Notes on a computed minibinder for a DUF3726 domain-containing protein

The most distinctive residue of this site is a tryptophan, a broad aromatic surface at the start of a helix on the target, a DUF3726 domain-containing protein from Stappiaceae. Basic residues lie to one side of it and acidic ones to the other, so a binder here has to offer both greasy and charged side chains. Nothing was tested in the laboratory: the structures and the outcomes below are all model predictions.

Target sequence: MTMSLNEVEALAKKAARGAGYPWGGAEEAAMATRWLCARDIDGCLELAELLVARDGNDYADSAPVLGLSWISRGGWLCPISTGCALSDRAETLNNNVLRIENVRRPILLAPFAATSAQQLKKSLVLSWEGAQIATDGEALRIEGETSVTVATVSIGFQQVFEVPSVQSHSKRAQPDENSRAILERFAHRTYAPATDASRLSGAGAGISDND

Starting binder, 94 residues: MDEEIFEMIKELLRELKEKLENGGDKETAYKTVMEKAKKLLKSSKRSRGYYLIRLLKLFMRIVRESGDGGYDPEDLLDIIEEFDEEIDFRYELR

Predicted starting complex, target first:
Amino acid sequence: MTMSLNEVEALAKKAARGAGYPWGGAEEAAMATRWLCARDIDGCLELAELLVARDGNDYADSAPVLGLSWISRGGWLCPISTGCALSDRAETLNNNVLRIENVRRPILLAPFAATSAQQLKKSLVLSWEGAQIATDGEALRIEGETSVTVATVSIGFQQVFEVPSVQSHSKRAQPDENSRAILERFAHRTYAPATDASRLSGAGAGISDND
Amino acid sequence: MDEEIFEMIKELLRELKEKLENGGDKETAYKTVMEKAKKLLKSSKRSRGYYLIRLLKLFMRIVRESGDGGYDPEDLLDIIEEFDEEIDFRYELR
Repeated sequence: MTMSLNEVEALAKKAARGAGYPWGGAEEAAMATRWLCARDIDGCLELAELLVARDGNDYADSAPVLGLSWISRGGWLCPISTGCALSDRAETLNNNVLRIENVRRPILLAPFAATSAQQLKKSLVLSWEGAQIATDGEALRIEGETSVTVATVSIGFQQVFEVPSVQSHSKRAQPDENSRAILERFAHRTYAPATDASRLSGAGAGISDND
Repeated sequence: MDEEIFEMIKELLRELKEKLENGGDKETAYKTVMEKAKKLLKSSKRSRGYYLIRLLKLFMRIVRESGDGGYDPEDLLDIIEEFDEEIDFRYELR
């Protein structure tokens, strides 16, 4: 079953809200998912797997602690919050390689690296064991296995950037039935005003304090 | 410079919240705040604060969705407060 990119973005936003992302984080997740789908990467699968792993966890536990390497206090980094930190700090990237440890579903970083590349007017390369990804902000070149559960990611500049001579952008996505069902289950939480929905949209979204 | 842009974003959030709380014409409030956001976006295009441009665009999405009838006023006020705290967090990480 195919979905338009607008339908993908809408579903992804609702699903991220249902999984406890704050409004801004859910919007970022939605835009990232759409960005991948436009480039024939199964962003819906990647987001579905992320939301399952995150469900029931505090958003802050998977946000990056920024140092020489970026690390998580909770054992793995959310690619959405980490991606936001990356694009927010794009101006601090330099010729040194940035190491980001234990990012879950690291392909979801690529849209944020693309935003950074556009801002800097420089191509970025992300790599992890068995994979290398390059982007200039619009194009995406992939080598190796990008759909992995967790990886430590290195990010740096690359002056020589070779992309396929033609890279079509799809206007539709074909998420598998399981991925779509997972996203729809999370999204459905936003329609059911049980105590969670009636009390706190996106419970635990970093702004919903229980104290 | 970057601090000024951040404060202007916070001011836009405060203005939208106040207009919604006062019960005035919501459609006029959304259009007014959107026009101010668009002007700020234009004046900020050479800022090195890339996160500020991103945050401003996210704010504009809130206003656009509100104008399309996506949120009732009480839900929108909660979203505005949630986003206000979220952008503080992102700004402090910078």

The tryptophan is target W23. In the starting design, binder I62 (helix 3) and I79 (helix 4) lay against it, while binder E82 and E86 (helix 4) reached target R17 and the backbone of W23, G24 and G25. Binder Y50 and Y51, at the start of helix 3, sat by the target's acidic D88 and E91.

The first design carried L40I, in the binder's helix 2. It was expected to be a stronger binder than the starting design and became the best design so far. Neither leucine nor isoleucine touched the target, so the contacts do not explain the gain directly. The pose did shift: the backbone of binder Y51 now hydrogen-bonded to target D88, while binder Y50 lost its hold on E91 and Q119.

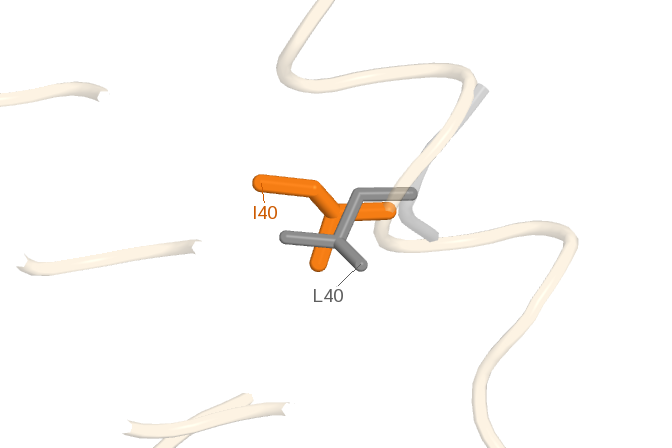
L40I in close-up, with the old side chain in gray and the new one in orange; target residues would be blue, but none is close enough to be drawn. Dashes in these pictures mark polar contacts in a single prediction; only those that persist from model to model count as bonds in the text.

The next design combined L55V + E82D + F89I, in helices 3 and 4. It was expected to be a weaker binder, and the L40I design was kept. E82 had formed a salt bridge with target R17; D82 kept the charge but not that bridge, perhaps because its side chain is shorter. F89 had rested on target Y59, A60 and A63, and I89 held nothing steadily. L55 had made only slight contact with G24. The three effects cannot be separated.

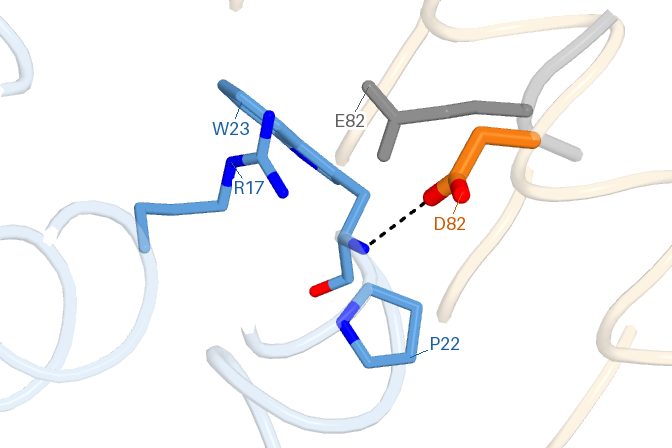
E82D in close-up, with target residues R17, P22 and W23.

Y51F + I62V + D75Q followed, and this design scored far below the best design so far, which stayed in place. F51 lay against target D88, but the backbone hydrogen bond seen with Y51 was gone. V62 lost the contact I62 had made with W23, plausibly because valine is smaller. D75 faced no target residue before or after. Which substitution did the harm is unresolved.

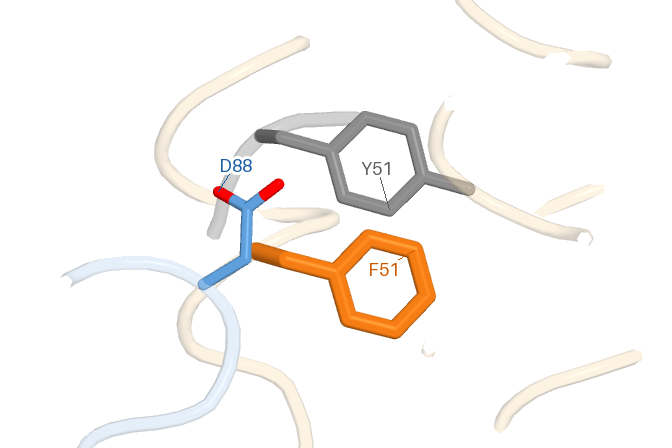
Y51F in close-up, with target residue D88.

I62V + E82V + E86L also scored far below, and it was not carried forward. The model could not place this binder reliably, so only the old contacts can be read: I62 on W23, E82 bridged to R17, and E86 against P22 and G24 with hydrogen bonds to the backbone of G24 and G25. Two acids had become greasy side chains that can neither bridge to an arginine nor hydrogen-bond, which may be part of the trouble.

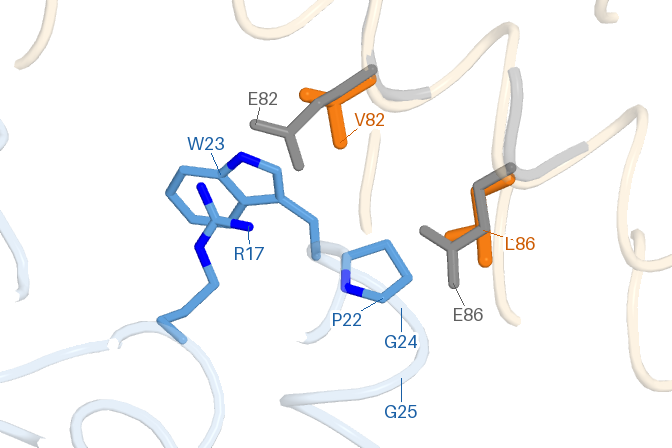
E86L and E82V laid onto the earlier design's pose, with target residues R17, P22, W23, G24 and G25.

Y50K + Y71F came out level with the best design so far, which was retained. Y50 had only brushed target S87, D88 and Q119, and K50 found no lasting partner. In the loop before helix 4, F71 stayed against W23 just as Y71 had, which suggests that the aromatic ring matters more there than the hydroxyl.

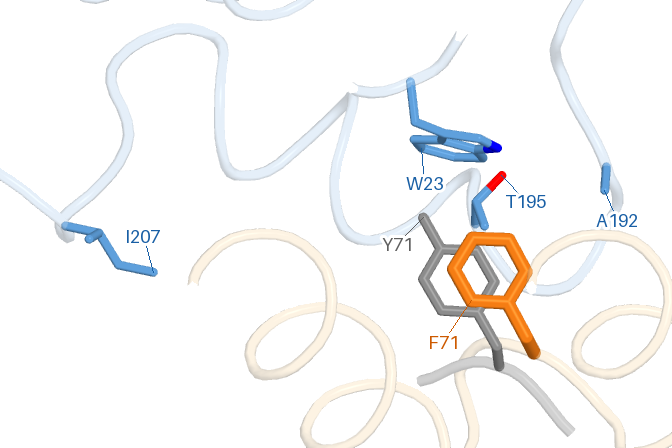
Y71F in close-up, with target residues W23, A192, T195 and I207.

E86Q + R94F scored far below, and the best design so far stood. Again the binder had no dependable placement. E86 had held the P22–G25 stretch, while R94, the binder's last residue, had used its backbone to hydrogen-bond to target R89. Glutamine is close to glutamate in size but lacks its charge; whether that or the new phenylalanine was to blame could not be told from this pair.

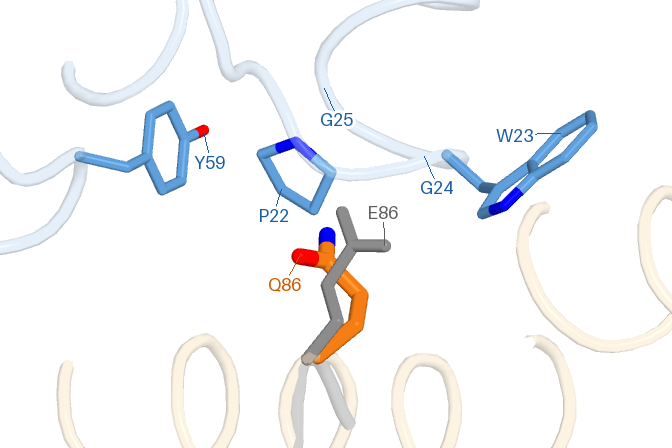
E86Q laid onto the earlier design's pose, with target residues P22, W23, G24, G25 and Y59.

R94T, tried alone, scored about even with the best design so far, which did not change. The backbone hydrogen bond to R89 disappeared and T94 settled against D88 instead. The arginine side chain had made no listed contact, which may be why its loss cost little.

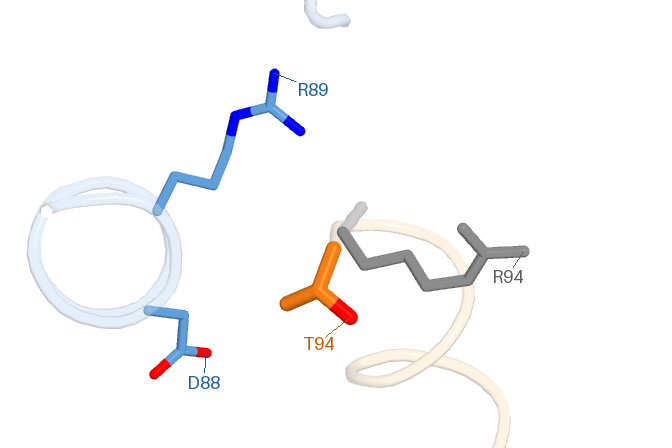
R94T in close-up, with target residues D88 and R89.

Y51N, also alone, was expected to be a much weaker binder, and it was set aside. N51 still touched D88 and gained a side-chain hydrogen bond to it, but the backbone hydrogen bond went, as did the salt bridge between binder R90 and D88. Asparagine is small and has no ring, so it probably covers less of the target than tyrosine.

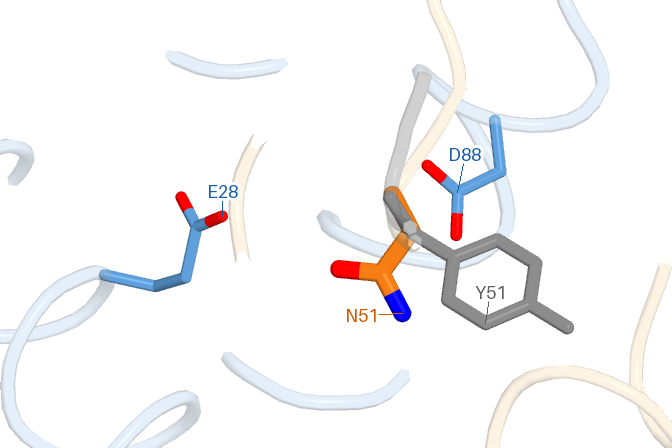
Y51N in close-up, with target residues E28 and D88.

L58A + E86D scored far below the best design so far, which remained. No trustworthy pose emerged. L58, in helix 3, had covered W23 and E27, and alanine is much smaller; D86 kept the negative charge on a shorter side chain. Either loss of reach could matter, and the pair does not say which did.

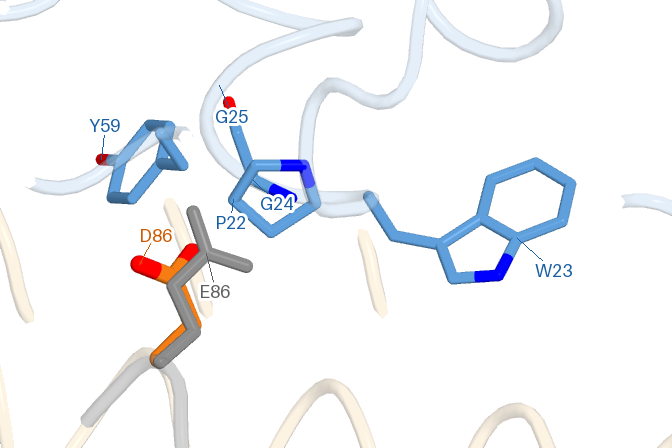
E86D in close-up, with target residues P22, W23, G24, G25 and Y59.

G49Y + Y51R + R94A was expected to be a stronger binder and became the best design so far. Y49, in the loop before helix 3, now lay on target D88, where glycine had offered no side chain. R51 formed a salt bridge with E28, hydrogen-bonded to S87 and T115, and touched C84, D88 and F112. A94 made no lasting contact. A long basic side chain plausibly suits this acidic patch, but the credit belongs to the three together.

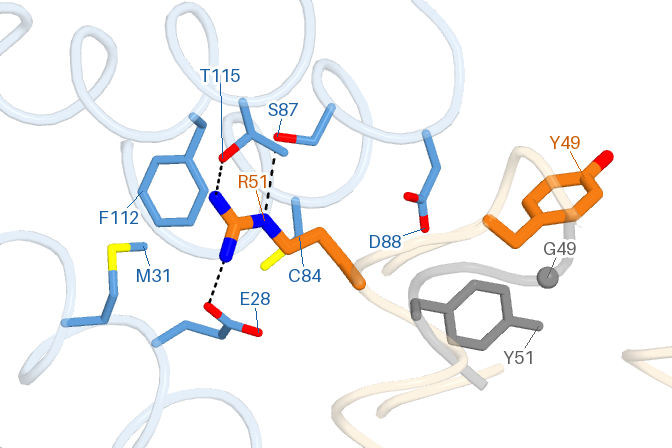
Y51R and G49Y in close-up, with target residues E28, M31, C84, S87, D88, F112 and T115.

R54Y + Y71I + E92W, made on that new background, scored far below it and was dropped. Y54 lost the salt bridge R54 had made with E28, as expected of an uncharged side chain. I71 left W23 for D196, and W92 gave up E92's hydrogen bond to the backbone of L66. The pose moved as well, so no single substitution can be blamed.

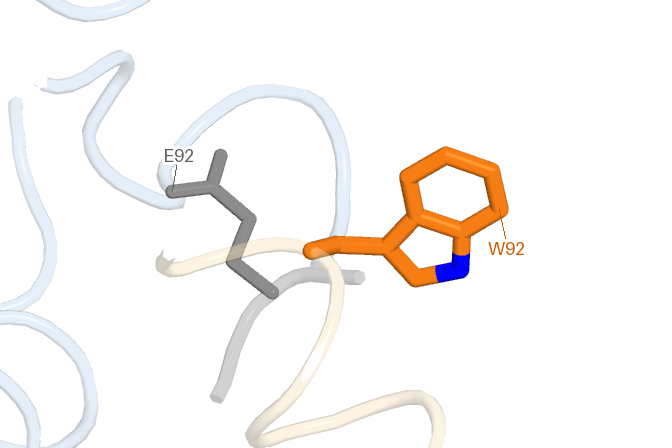
E92W in close-up, with the old binder laid onto the new pose and no target residue close enough to be drawn.

R48Q + L52R scored far below too, leaving the best design so far unchanged. The model gave no reliable placement. R48, in the loop before helix 3, had hydrogen-bonded to the backbone of D88, and L52 had done so to D88 through its own backbone. The contacts do not show which change was harmful.

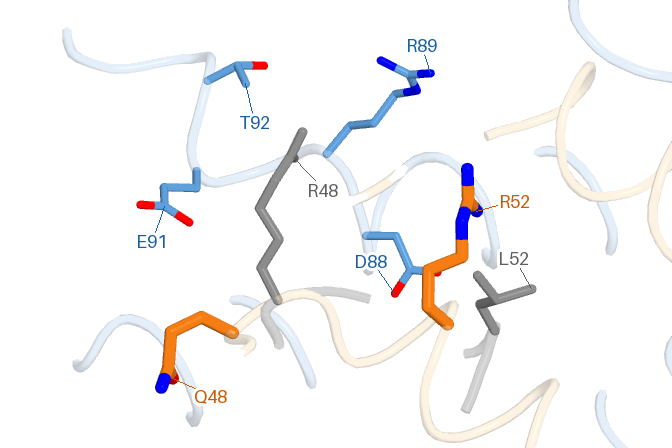
R48Q and L52R laid onto the earlier design's pose, with target residues D88, R89, E91 and T92.

R54N + E82W was likewise expected to be a much weaker binder and was not kept. Its pose was unreliable. Both replaced residues had carried salt bridges, R54 to E28 and E82 to R17, and neither asparagine nor tryptophan has the charge to restore them. That is a likely reason, though the two losses are not separated.

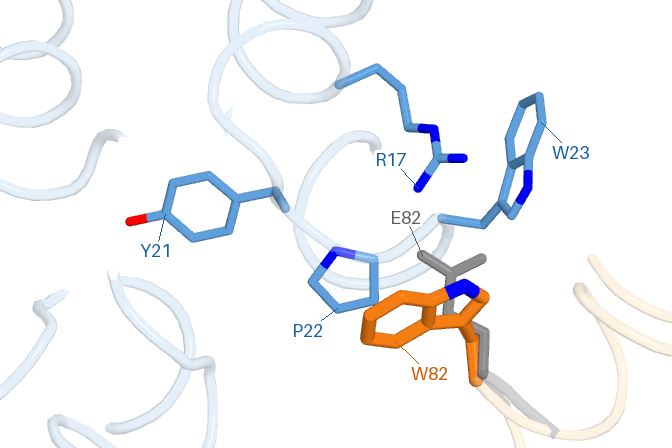
E82W laid onto the earlier design's pose, with target residues R17, Y21, P22 and W23.

E86Q came back by itself and scored far below the best design so far, which was kept. Here the pose held: Q86 still lay against P22, G24 and Y59 and still hydrogen-bonded to the backbone of G25, losing only the bond to G24. So small a change in contacts hardly accounts for so large a drop; the missing negative charge may contribute.

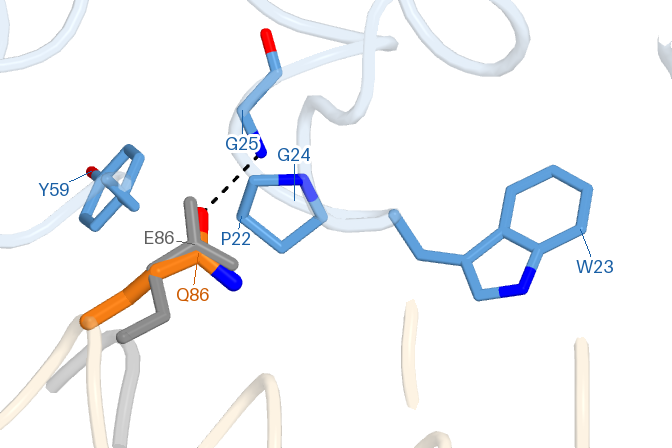
E86Q in close-up, with target residues P22, W23, G24, G25 and Y59.

Y50V + R51Y was expected to be a stronger binder and became the best design so far. V50 kept every contact of Y50: T115, Q119 and the backbone hydrogen bond to D88. Y51 gave up the salt bridge with E28 and the hydrogen bond to S87, but stayed on E28, C84, S87, D88 and F112, added contact with T115 and kept a hydrogen bond to it. An aromatic ring may suit this mixed surface better than a charge, though the two substitutions share the credit.

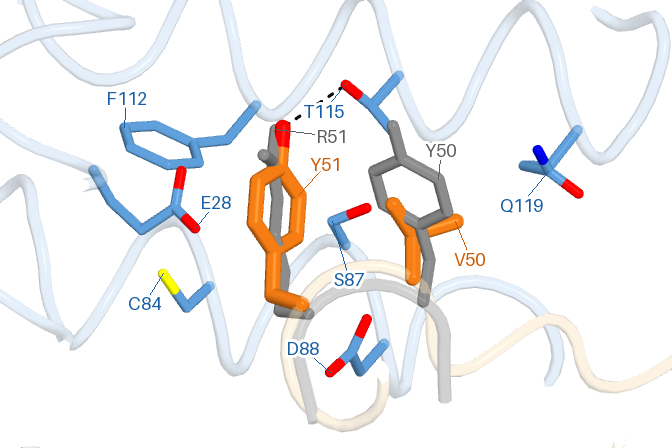
R51Y and Y50V in close-up, with target residues E28, C84, S87, D88, F112, T115 and Q119.

D84E, in helix 4, scored level with the best design so far and was not adopted. Neither side chain met the target and the charge was unchanged, so little difference would be expected.

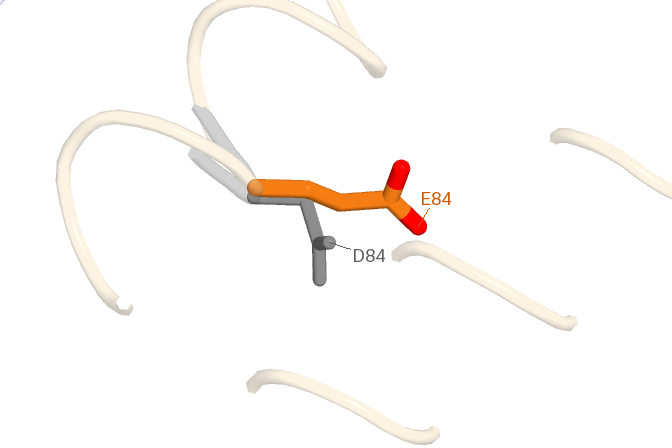
D84E in close-up, with no target residue close enough to be drawn.

R48P also came out about even, and the best design so far stayed. R48 had bridged to E91 and hydrogen-bonded to the backbone of Q119; P48 merely rested on E91. Those polar contacts apparently added little to the prediction.

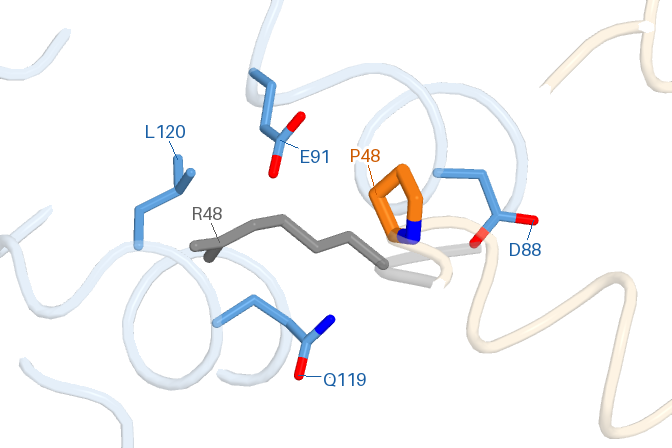
R48P in close-up, with target residues D88, E91, Q119 and L120.

The overall best was therefore the Y50V + R51Y design, predicted to bind far more strongly than the starting one. It differs from the start by L40I, G49Y, Y50V and R94A, with position 51 back to tyrosine.

Final binder: MDEEIFEMIKELLRELKEKLENGGDKETAYKTVMEKAKKILKSSKRSRYVYLIRLLKLFMRIVRESGDGGYDPEDLLDIIEEFDEEIDFRYELA

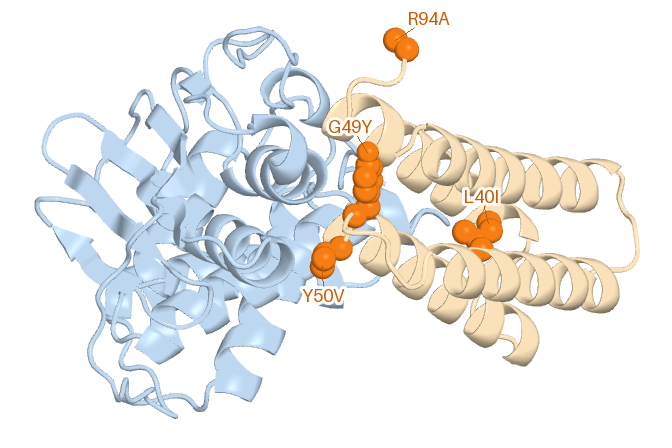
The whole final complex, with the target in pale blue, the binder in pale orange and the side chains that differ from the start as orange spheres.

For this target, the predictions favored a binder that covers W23 and keeps its charges in place around it. Position 86 gave the clearest lesson: it wanted glutamate, since glutamine alone was costly and every design with leucine, glutamine or aspartate there fell far behind. Position 82 also appeared to want glutamate, facing R17, and position 54 arginine, facing E28, but their replacements were only tried in company. Around W23, the predictions favored keeping I62, L58 and an aromatic residue at 71; phenylalanine was tolerated there, while the losses with smaller or non-aromatic side chains came in combinations. Near D88, position 51 favored a large side chain that can also hydrogen-bond. Asparagine alone did badly, and arginine and then tyrosine appeared in improved designs, each with partners. Tyrosine at 49 and valine at 50 came with gains but were never isolated. Positions 48, 84 and 94 looked more forgiving, as single substitutions there changed little. What to avoid, above all, is removing the charge at 86; trimming the greasy contacts on W23 or neutralizing 54 and 82 also looks risky, with less certainty.